Substitutions in a minibinder against a DUF3575 protein

The binder covers a largely hydrophobic surface, built mainly of strands, on a DUF3575 domain-containing protein from Flavobacteriaceae. It is a 65-residue minibinder that meets this surface with three helices. Nothing here has been measured: structures and binding outcomes alike are computed predictions.

Target sequence: MKNTFLAFLLSISSIVAIAQDQAEESISIFDRKHEVRLGSIKLLSGFIFEGAYEYIINSNQGIGAYALINLDKSNDWFENYSLTPYYRMYFQTNEDYGAKGFFIEGFGSFFLTDFDLEDAINNSDNEEVFDISIGLALGKKWINTSGFVFEIKIGAGRNLLGNADFDAMIKGDFYIGYRF

Starting binder: QSFAEQFYDFLKENPDARERLRILALAAAGPGGDDEEARELLKALVSVFSDDEEKIEEIVDLVFN

Folding the sequences together gives this model.
Amino acid sequence: MKNTFLAFLLSISSIVAIAQDQAEESISIFDRKHEVRLGSIKLLSGFIFEGAYEYIINSNQGIGAYALINLDKSNDWFENYSLTPYYRMYFQTNEDYGAKGFFIEGFGSFFLTDFDLEDAINNSDNEEVFDISIGLALGKKWINTSGFVFEIKIGAGRNLLGNADFDAMIKGDFYIGYRF
Amino acid sequence: QSFAEQFYDFLKENPDARERLRILALAAAGPGGDDEEARELLKALVSVFSDDEEKIEEIVDLVFN
Repeated sequence: MKNTFLAFLLSISSIVAIAQDQAEESISIFDRKHEVRLGSIKLLSGFIFEGAYEYIINSNQGIGAYALINLDKSNDWFENYSLTPYYRMYFQTNEDYGAKGFFIEGFGSFFLTDFDLEDAINNSDNEEVFDISIGLALGKKWINTSGFVFEIKIGAGRNLLGNADFDAMIKGDFYIGYRF
Repeated sequence: QSFAEQFYDFLKENPDARERLRILALAAAGPGGDDEEARELLKALVSVFSDDEEKIEEIVDLVFN
């Protein structure tokens, strides 16, 4: 656990450092295709790390993935680990550089959970199970010409395998990030 | 222009995006899901960002009709 957590933090830190170096290279915001983001509310409120990478296909489309690790199993968050590939369509008009503003996202999430609705307050040793969800999200992204990103996202999905003790799930956070 | 108006205009002007959204919403409704479950999911999500019930119904109808 400690070594996995440290590796995850070092990976995120390395990505942020690379993004900062790219900002110093005068690459035009119009030409930047890579973006990383970090979820903020879950991190500050529950010690839950969620990072994302997005490739900007064009001004209206992006693809990417979220990775989440819950490092404080005493909180009530349902995901212990997740990997969530996604596809986005951005629909705000009149952009002089794209992949910002309002968007809709389709996602598929592969996750591990031991959350039990009846036992949440007891924090019991429930069996960890694997499930898959498919869902939609909506949100808004702001980005400046220096490449700094702020984003809010809210979404919901349906669990497909029936292994989790719940049939539906939520996604979302306030994200901070950088495009390079 | 409001969120719901921007979303509606985007979908009206982009039939490929509309079809992709329809497919994603049906998939998210789950195995054996029908149009009604997919419509309710989309309606619920748009309702987080808008209280314009008439425009929300127009968005849902545009995607699934």

Every substitution is in the binder. Each variant is made from, and compared with, the best design so far, called the incumbent.

1. Can Q6M be regarded as beneficial for engaging the target? No, it is predicted to be detrimental. Gln6, in the binder's first helix, rests against target Phe102. Methionine replaces its polar amide with a nonpolar thioether, and the complex can no longer be modelled reliably, which leaves the cause unclear.

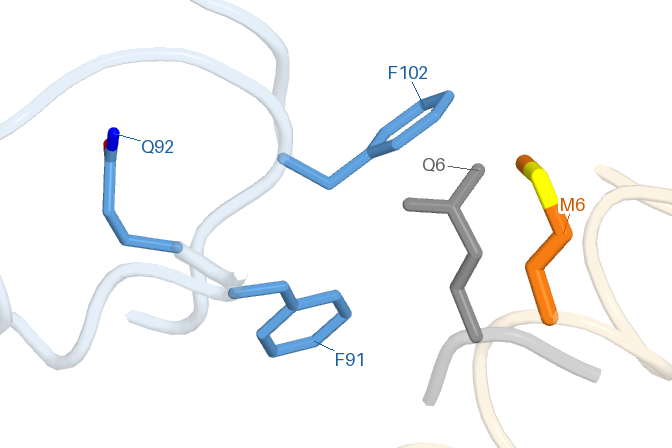
Q6M beside target Phe91, Gln92 and Phe102, with the old side chain gray, the new one orange and target residues blue. Each close-up shows one of several predicted models, with close polar atoms joined by dashes; the discussion ignores those that don't recur across predictions.

2. What impact does A28L have on binding strength? Predicted strength decreases. Ala28, in the second helix, lies against target Ile134 and Gly135. The variant has no dependable placement, though leucine's nonpolar branch may be awkward so near the target's backbone.

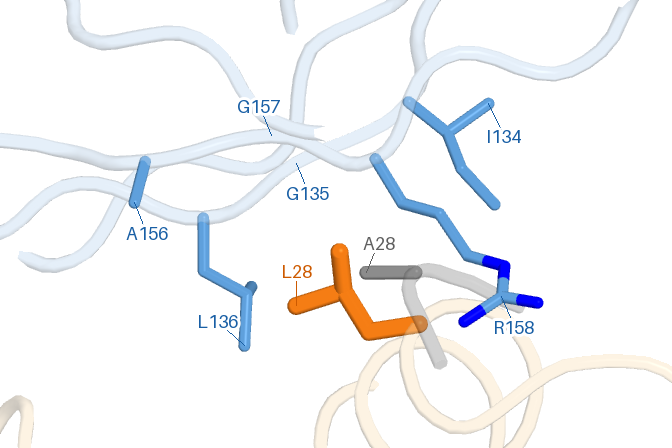
A28L with target Ile134, Gly135, Leu136 and Arg158.

3. Does R20M bring about stronger binding than the incumbent's? No, predicted binding weakens greatly. Arg20, in the second helix, leans on target Tyr87 and Met89. With methionine, the binding arrangement becomes uncertain. Arginine's reach or charged tip may matter beside the tyrosine ring.

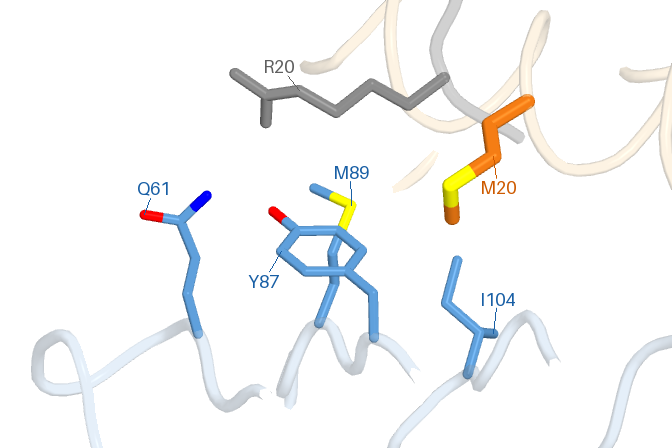
R20M with target Gln61, Tyr87, Met89 and Ile104.

4. Is A25Y a gain or a loss for binding? Seemingly a large loss, by prediction. Ala25, in the second helix, only grazes target Leu136. No trustworthy complex emerges with tyrosine, whose ring may need more room than this spot offers.

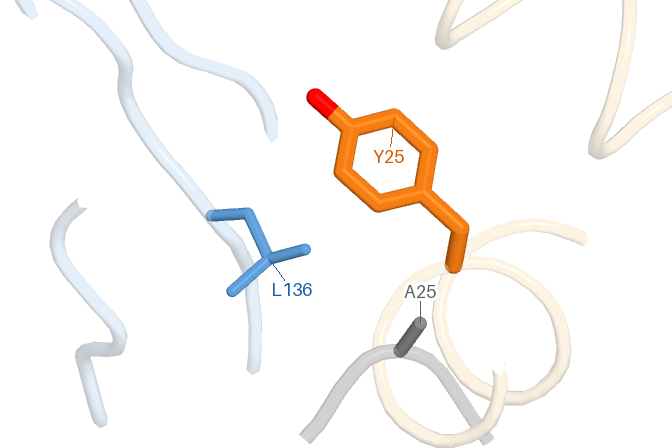
A25Y beside target Leu136.

5. Is Q6H beneficial for target engagement? No, it is computed to be detrimental. Histidine puts a ring where glutamine meets target Phe102, and the binder's placement is again uncertain. Since methionine also fares worse, glutamine's combination of flexibility and polarity may suit this position.

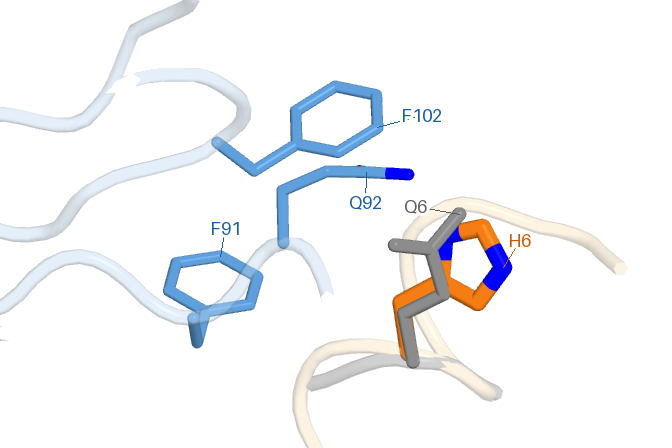
Q6H near target Phe91, Gln92 and Phe102.

6. How does L24M affect binding strength? Predicted strength increases greatly. In the second helix, leucine and methionine both contact target Gly106 and Leu136, so the partners alone do not explain the gain. A longer, unbranched chain may settle better over the space that glycine leaves. This variant becomes the incumbent.

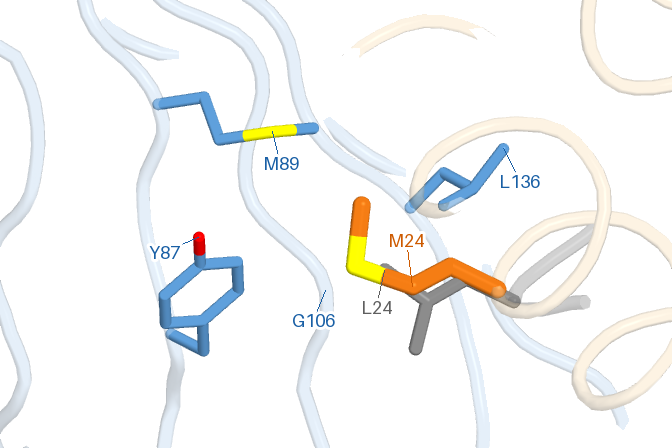
L24M among target Tyr87, Met89, Gly106 and Leu136.

7. Does F7L give stronger binding than the incumbent? No, modelled binding weakens. Phe7, in the first helix, touches target Phe91. Leucine keeps that contact and adds target Ile104, while binder Gln6 also reaches Phe91. The added contacts do not account for the decline in this background, and Phe7 stays.

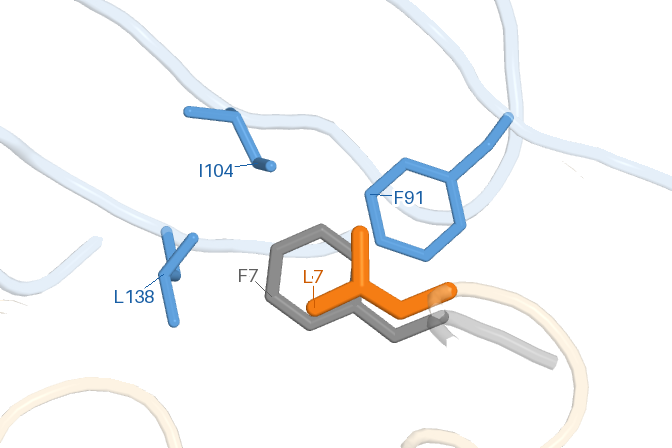
F7L with target Phe91, Ile104 and Leu138.

8. Does A25L amount to a gain or a loss? The prediction is a large loss. Leucine presses on target Leu136, which alanine only brushes, but binder Leu21 loses Leu136 and binder Ala28 loses target Ile134 and Gly135. Together with the tyrosine result, this suggests that bulk here props the second helix away from the strands.

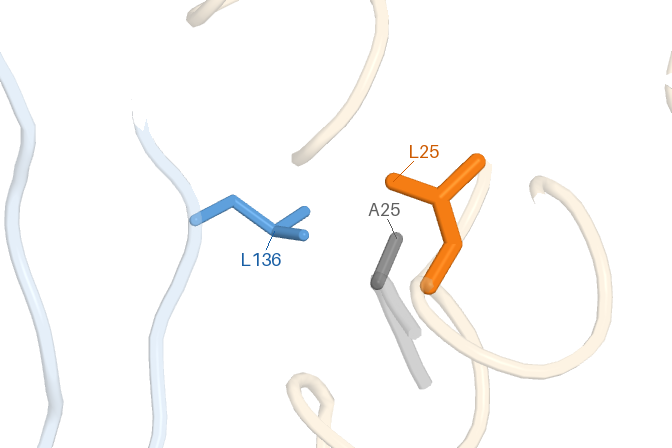
A25L next to target Leu136.

9. Can F3M be considered beneficial? No, it is predicted to be highly detrimental. Phe3, in the first helix, nestles among target Phe91, Phe102 and Leu138. Methionine retains only Phe102 and picks up Gln92. Other contacts rearrange: binder Arg20 gains a hydrogen bond to target Gln61, while binder Gln6 and Leu21 lose target Phe102 and Ile104, respectively. A broad ring probably fills this aromatic cluster better than a thin chain.

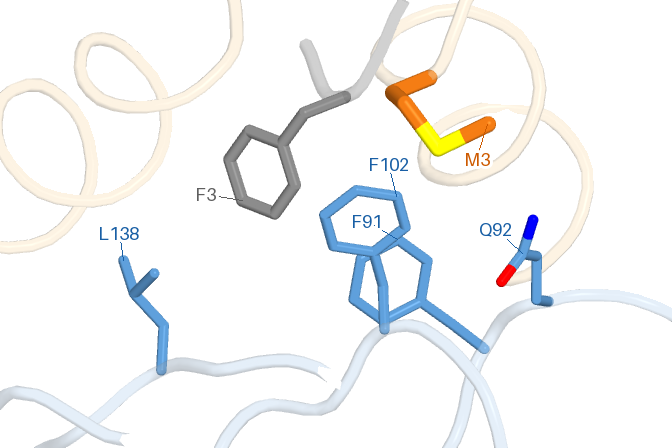
F3M with target Phe91, Gln92, Phe102 and Leu138.

10. What does F49A do to binding strength? Computed strength increases. Phe49, in the third helix, covers target Leu138, Gly139 and Ile154, whereas alanine touches only Leu138. Binder Met24 gains target Met89 and Glu105, and binder Phe10 gains target Asn60, although binder Leu21 loses target Leu136. Removing the ring may let the helices seat better. The incumbent is now L24M+F49A.

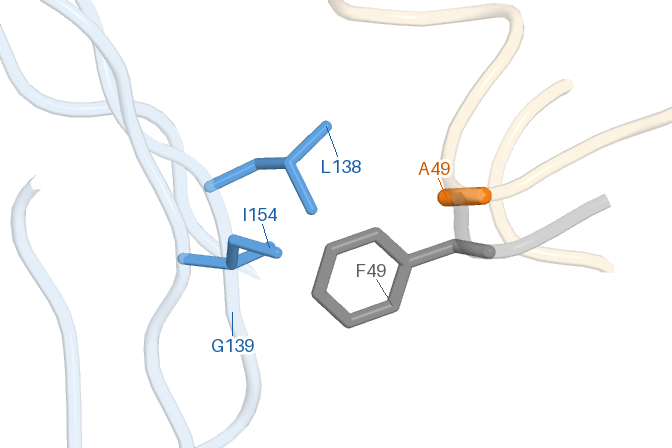
F49A with target Leu138, Gly139 and Ile154.

11. Does F7L, made on this incumbent, bring about stronger binding? Yes, stronger binding is predicted. Both side chains contact target Phe91 and Ile104, so the visible changes lie elsewhere. Binder Phe3, Leu21 and Ala28 gain target Ile104, Met89 and Leu136, respectively, while binder Phe10 loses Met89. The same substitution ranks worse with Phe49 present, so its value appears to depend on how the rest of the binder sits. The incumbent becomes F7L+L24M+F49A.

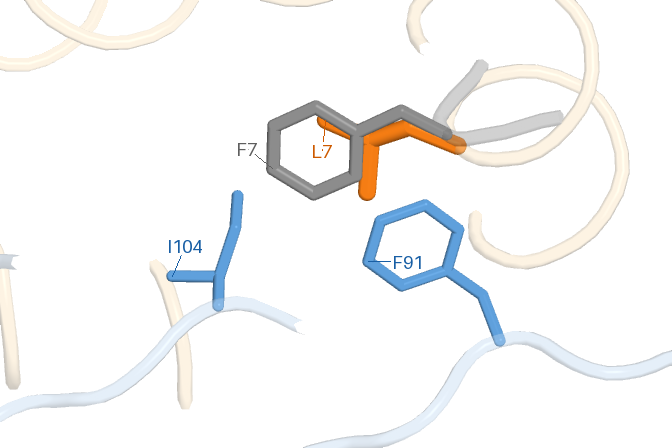
F7L beside target Phe91 and Ile104.

12. Is K43R a gain or a loss? Seemingly neither; the prediction is a wash. At this third-helix position, neither lysine nor arginine makes lasting contact with the target, and the positive charge is conserved. Lys43 stays.

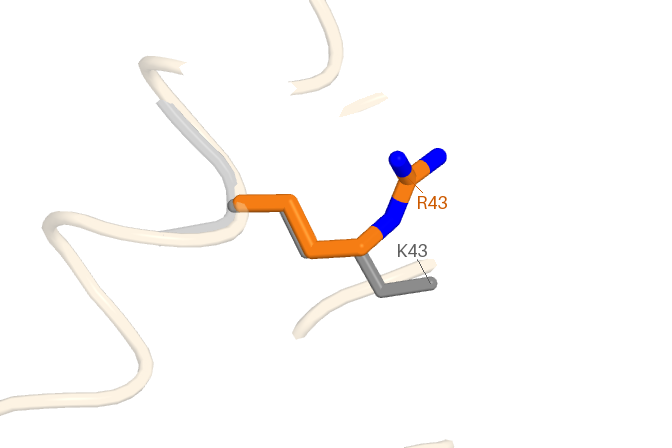
K43R, with no target residue near enough to draw.

13. Is A28D beneficial for engaging the target? No, it is predicted to be inconsequential. Aspartate keeps alanine's contacts with target Gly135 and Leu136 and adds a backbone hydrogen bond with target Arg158. Target Met89 exchanges binder Leu21 and Met24 for Phe10 and Ala17. The nearby arginine may help accommodate a short acidic side chain, unlike the leucine tried on the starting design. Ala28 stays.

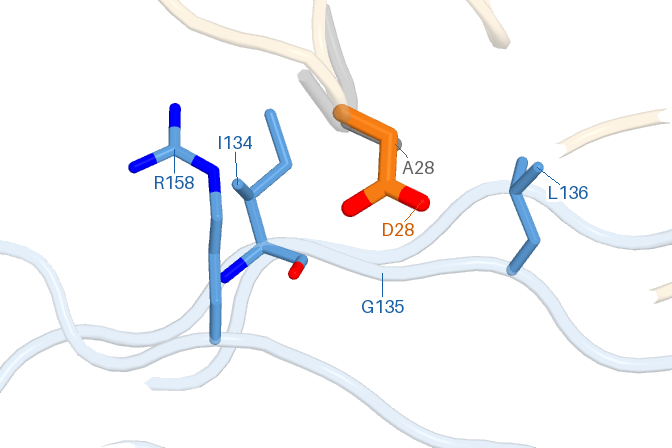
A28D with target Ile134, Gly135, Leu136 and Arg158.

14. What is the impact of V46Y on binding strength? Predicted strength falls sharply. Val46, in the third helix, just skims target Leu138. Tyrosine lies against both Leu138 and Ile104, but binder Leu45 loses Ile104 and binder Met24 loses target Glu105. The ring seems to crowd out useful packing by other residues.

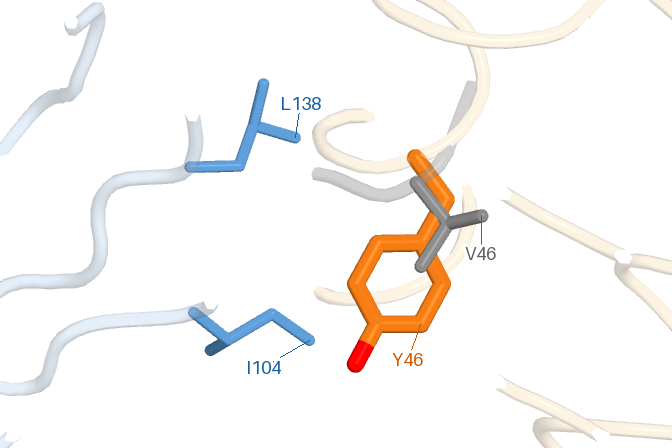
V46Y with target Ile104 and Leu138.

15. Does E37D bind more strongly than the incumbent? No, predicted binding is about the same. Glu37, in the third helix, forms a salt bridge with target Arg158. The shorter aspartate holds no lasting target contact, while binder Leu41 gains target Leu136. Either the bridge contributes little or the new packing offsets its loss. Glu37 stays.

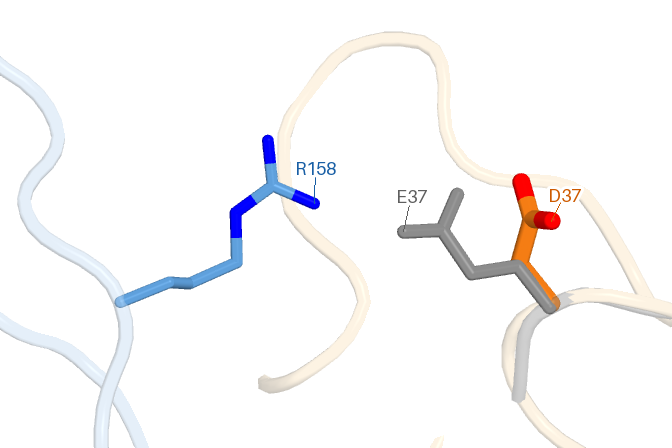
E37D near target Arg158.

16. Would F3K be a gain or a loss? A large loss, according to the prediction. Phe3 now contacts target Phe91, Phe102, Ile104 and Leu138, and with lysine the complex cannot be modelled with confidence. Like methionine, lysine lacks the ring, and it also brings a charge that this nonpolar cluster probably accommodates poorly.

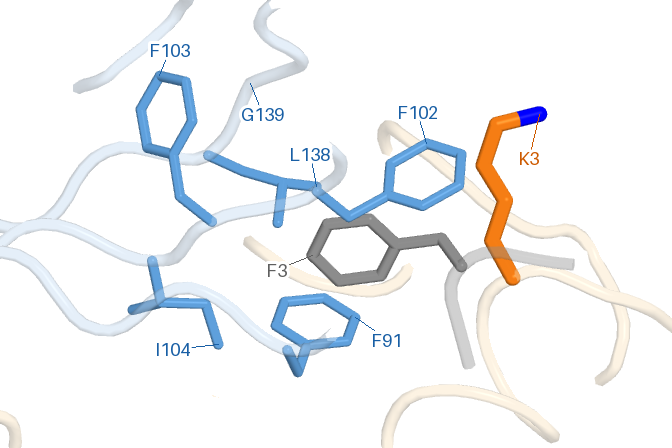
F3K among target Phe91, Phe102, Ile104 and Leu138.

The best design overall is F7L+L24M+F49A. It is predicted to bind far better than the starting binder, and its interface is modelled with confidence.

Final binder: QSFAEQLYDFLKENPDARERLRIMALAAAGPGGDDEEARELLKALVSVASDDEEKIEEIVDLVFN

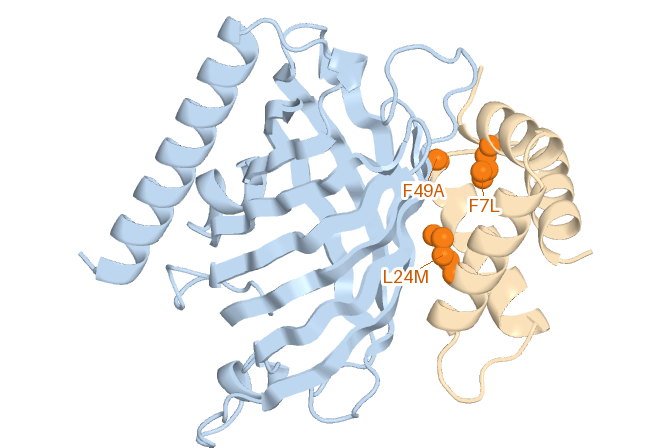
The final complex, with the target pale blue, the binder pale orange and the side chains changed by F7L+L24M+F49A as orange spheres.

On this target, the predictions favor close, mostly nonpolar packing across the strands. Binder position 3 prefers phenylalanine, set among target Phe91, Phe102, Ile104 and Leu138. Position 24 prefers methionine, which ends up spanning target Tyr87, Met89, Ile104, Glu105 and Leu136. Binder Gln6 and Arg20 are worth keeping beside target Phe102 and Tyr87. Binder Phe10, Leu21 and Leu45 add hydrophobic contact, though no variant tests them.

The predictions also favor restraint in size: alanine at binder positions 25 and 49, valine at 46, alanine or aspartate at 28, and leucine at 7 once Ala49 is present. The salt bridge to target Arg158 appears dispensable. They argue against methionine or lysine at position 3, leucine at 28, and added bulk at 25 or 46, where a new contact can come at the expense of existing ones.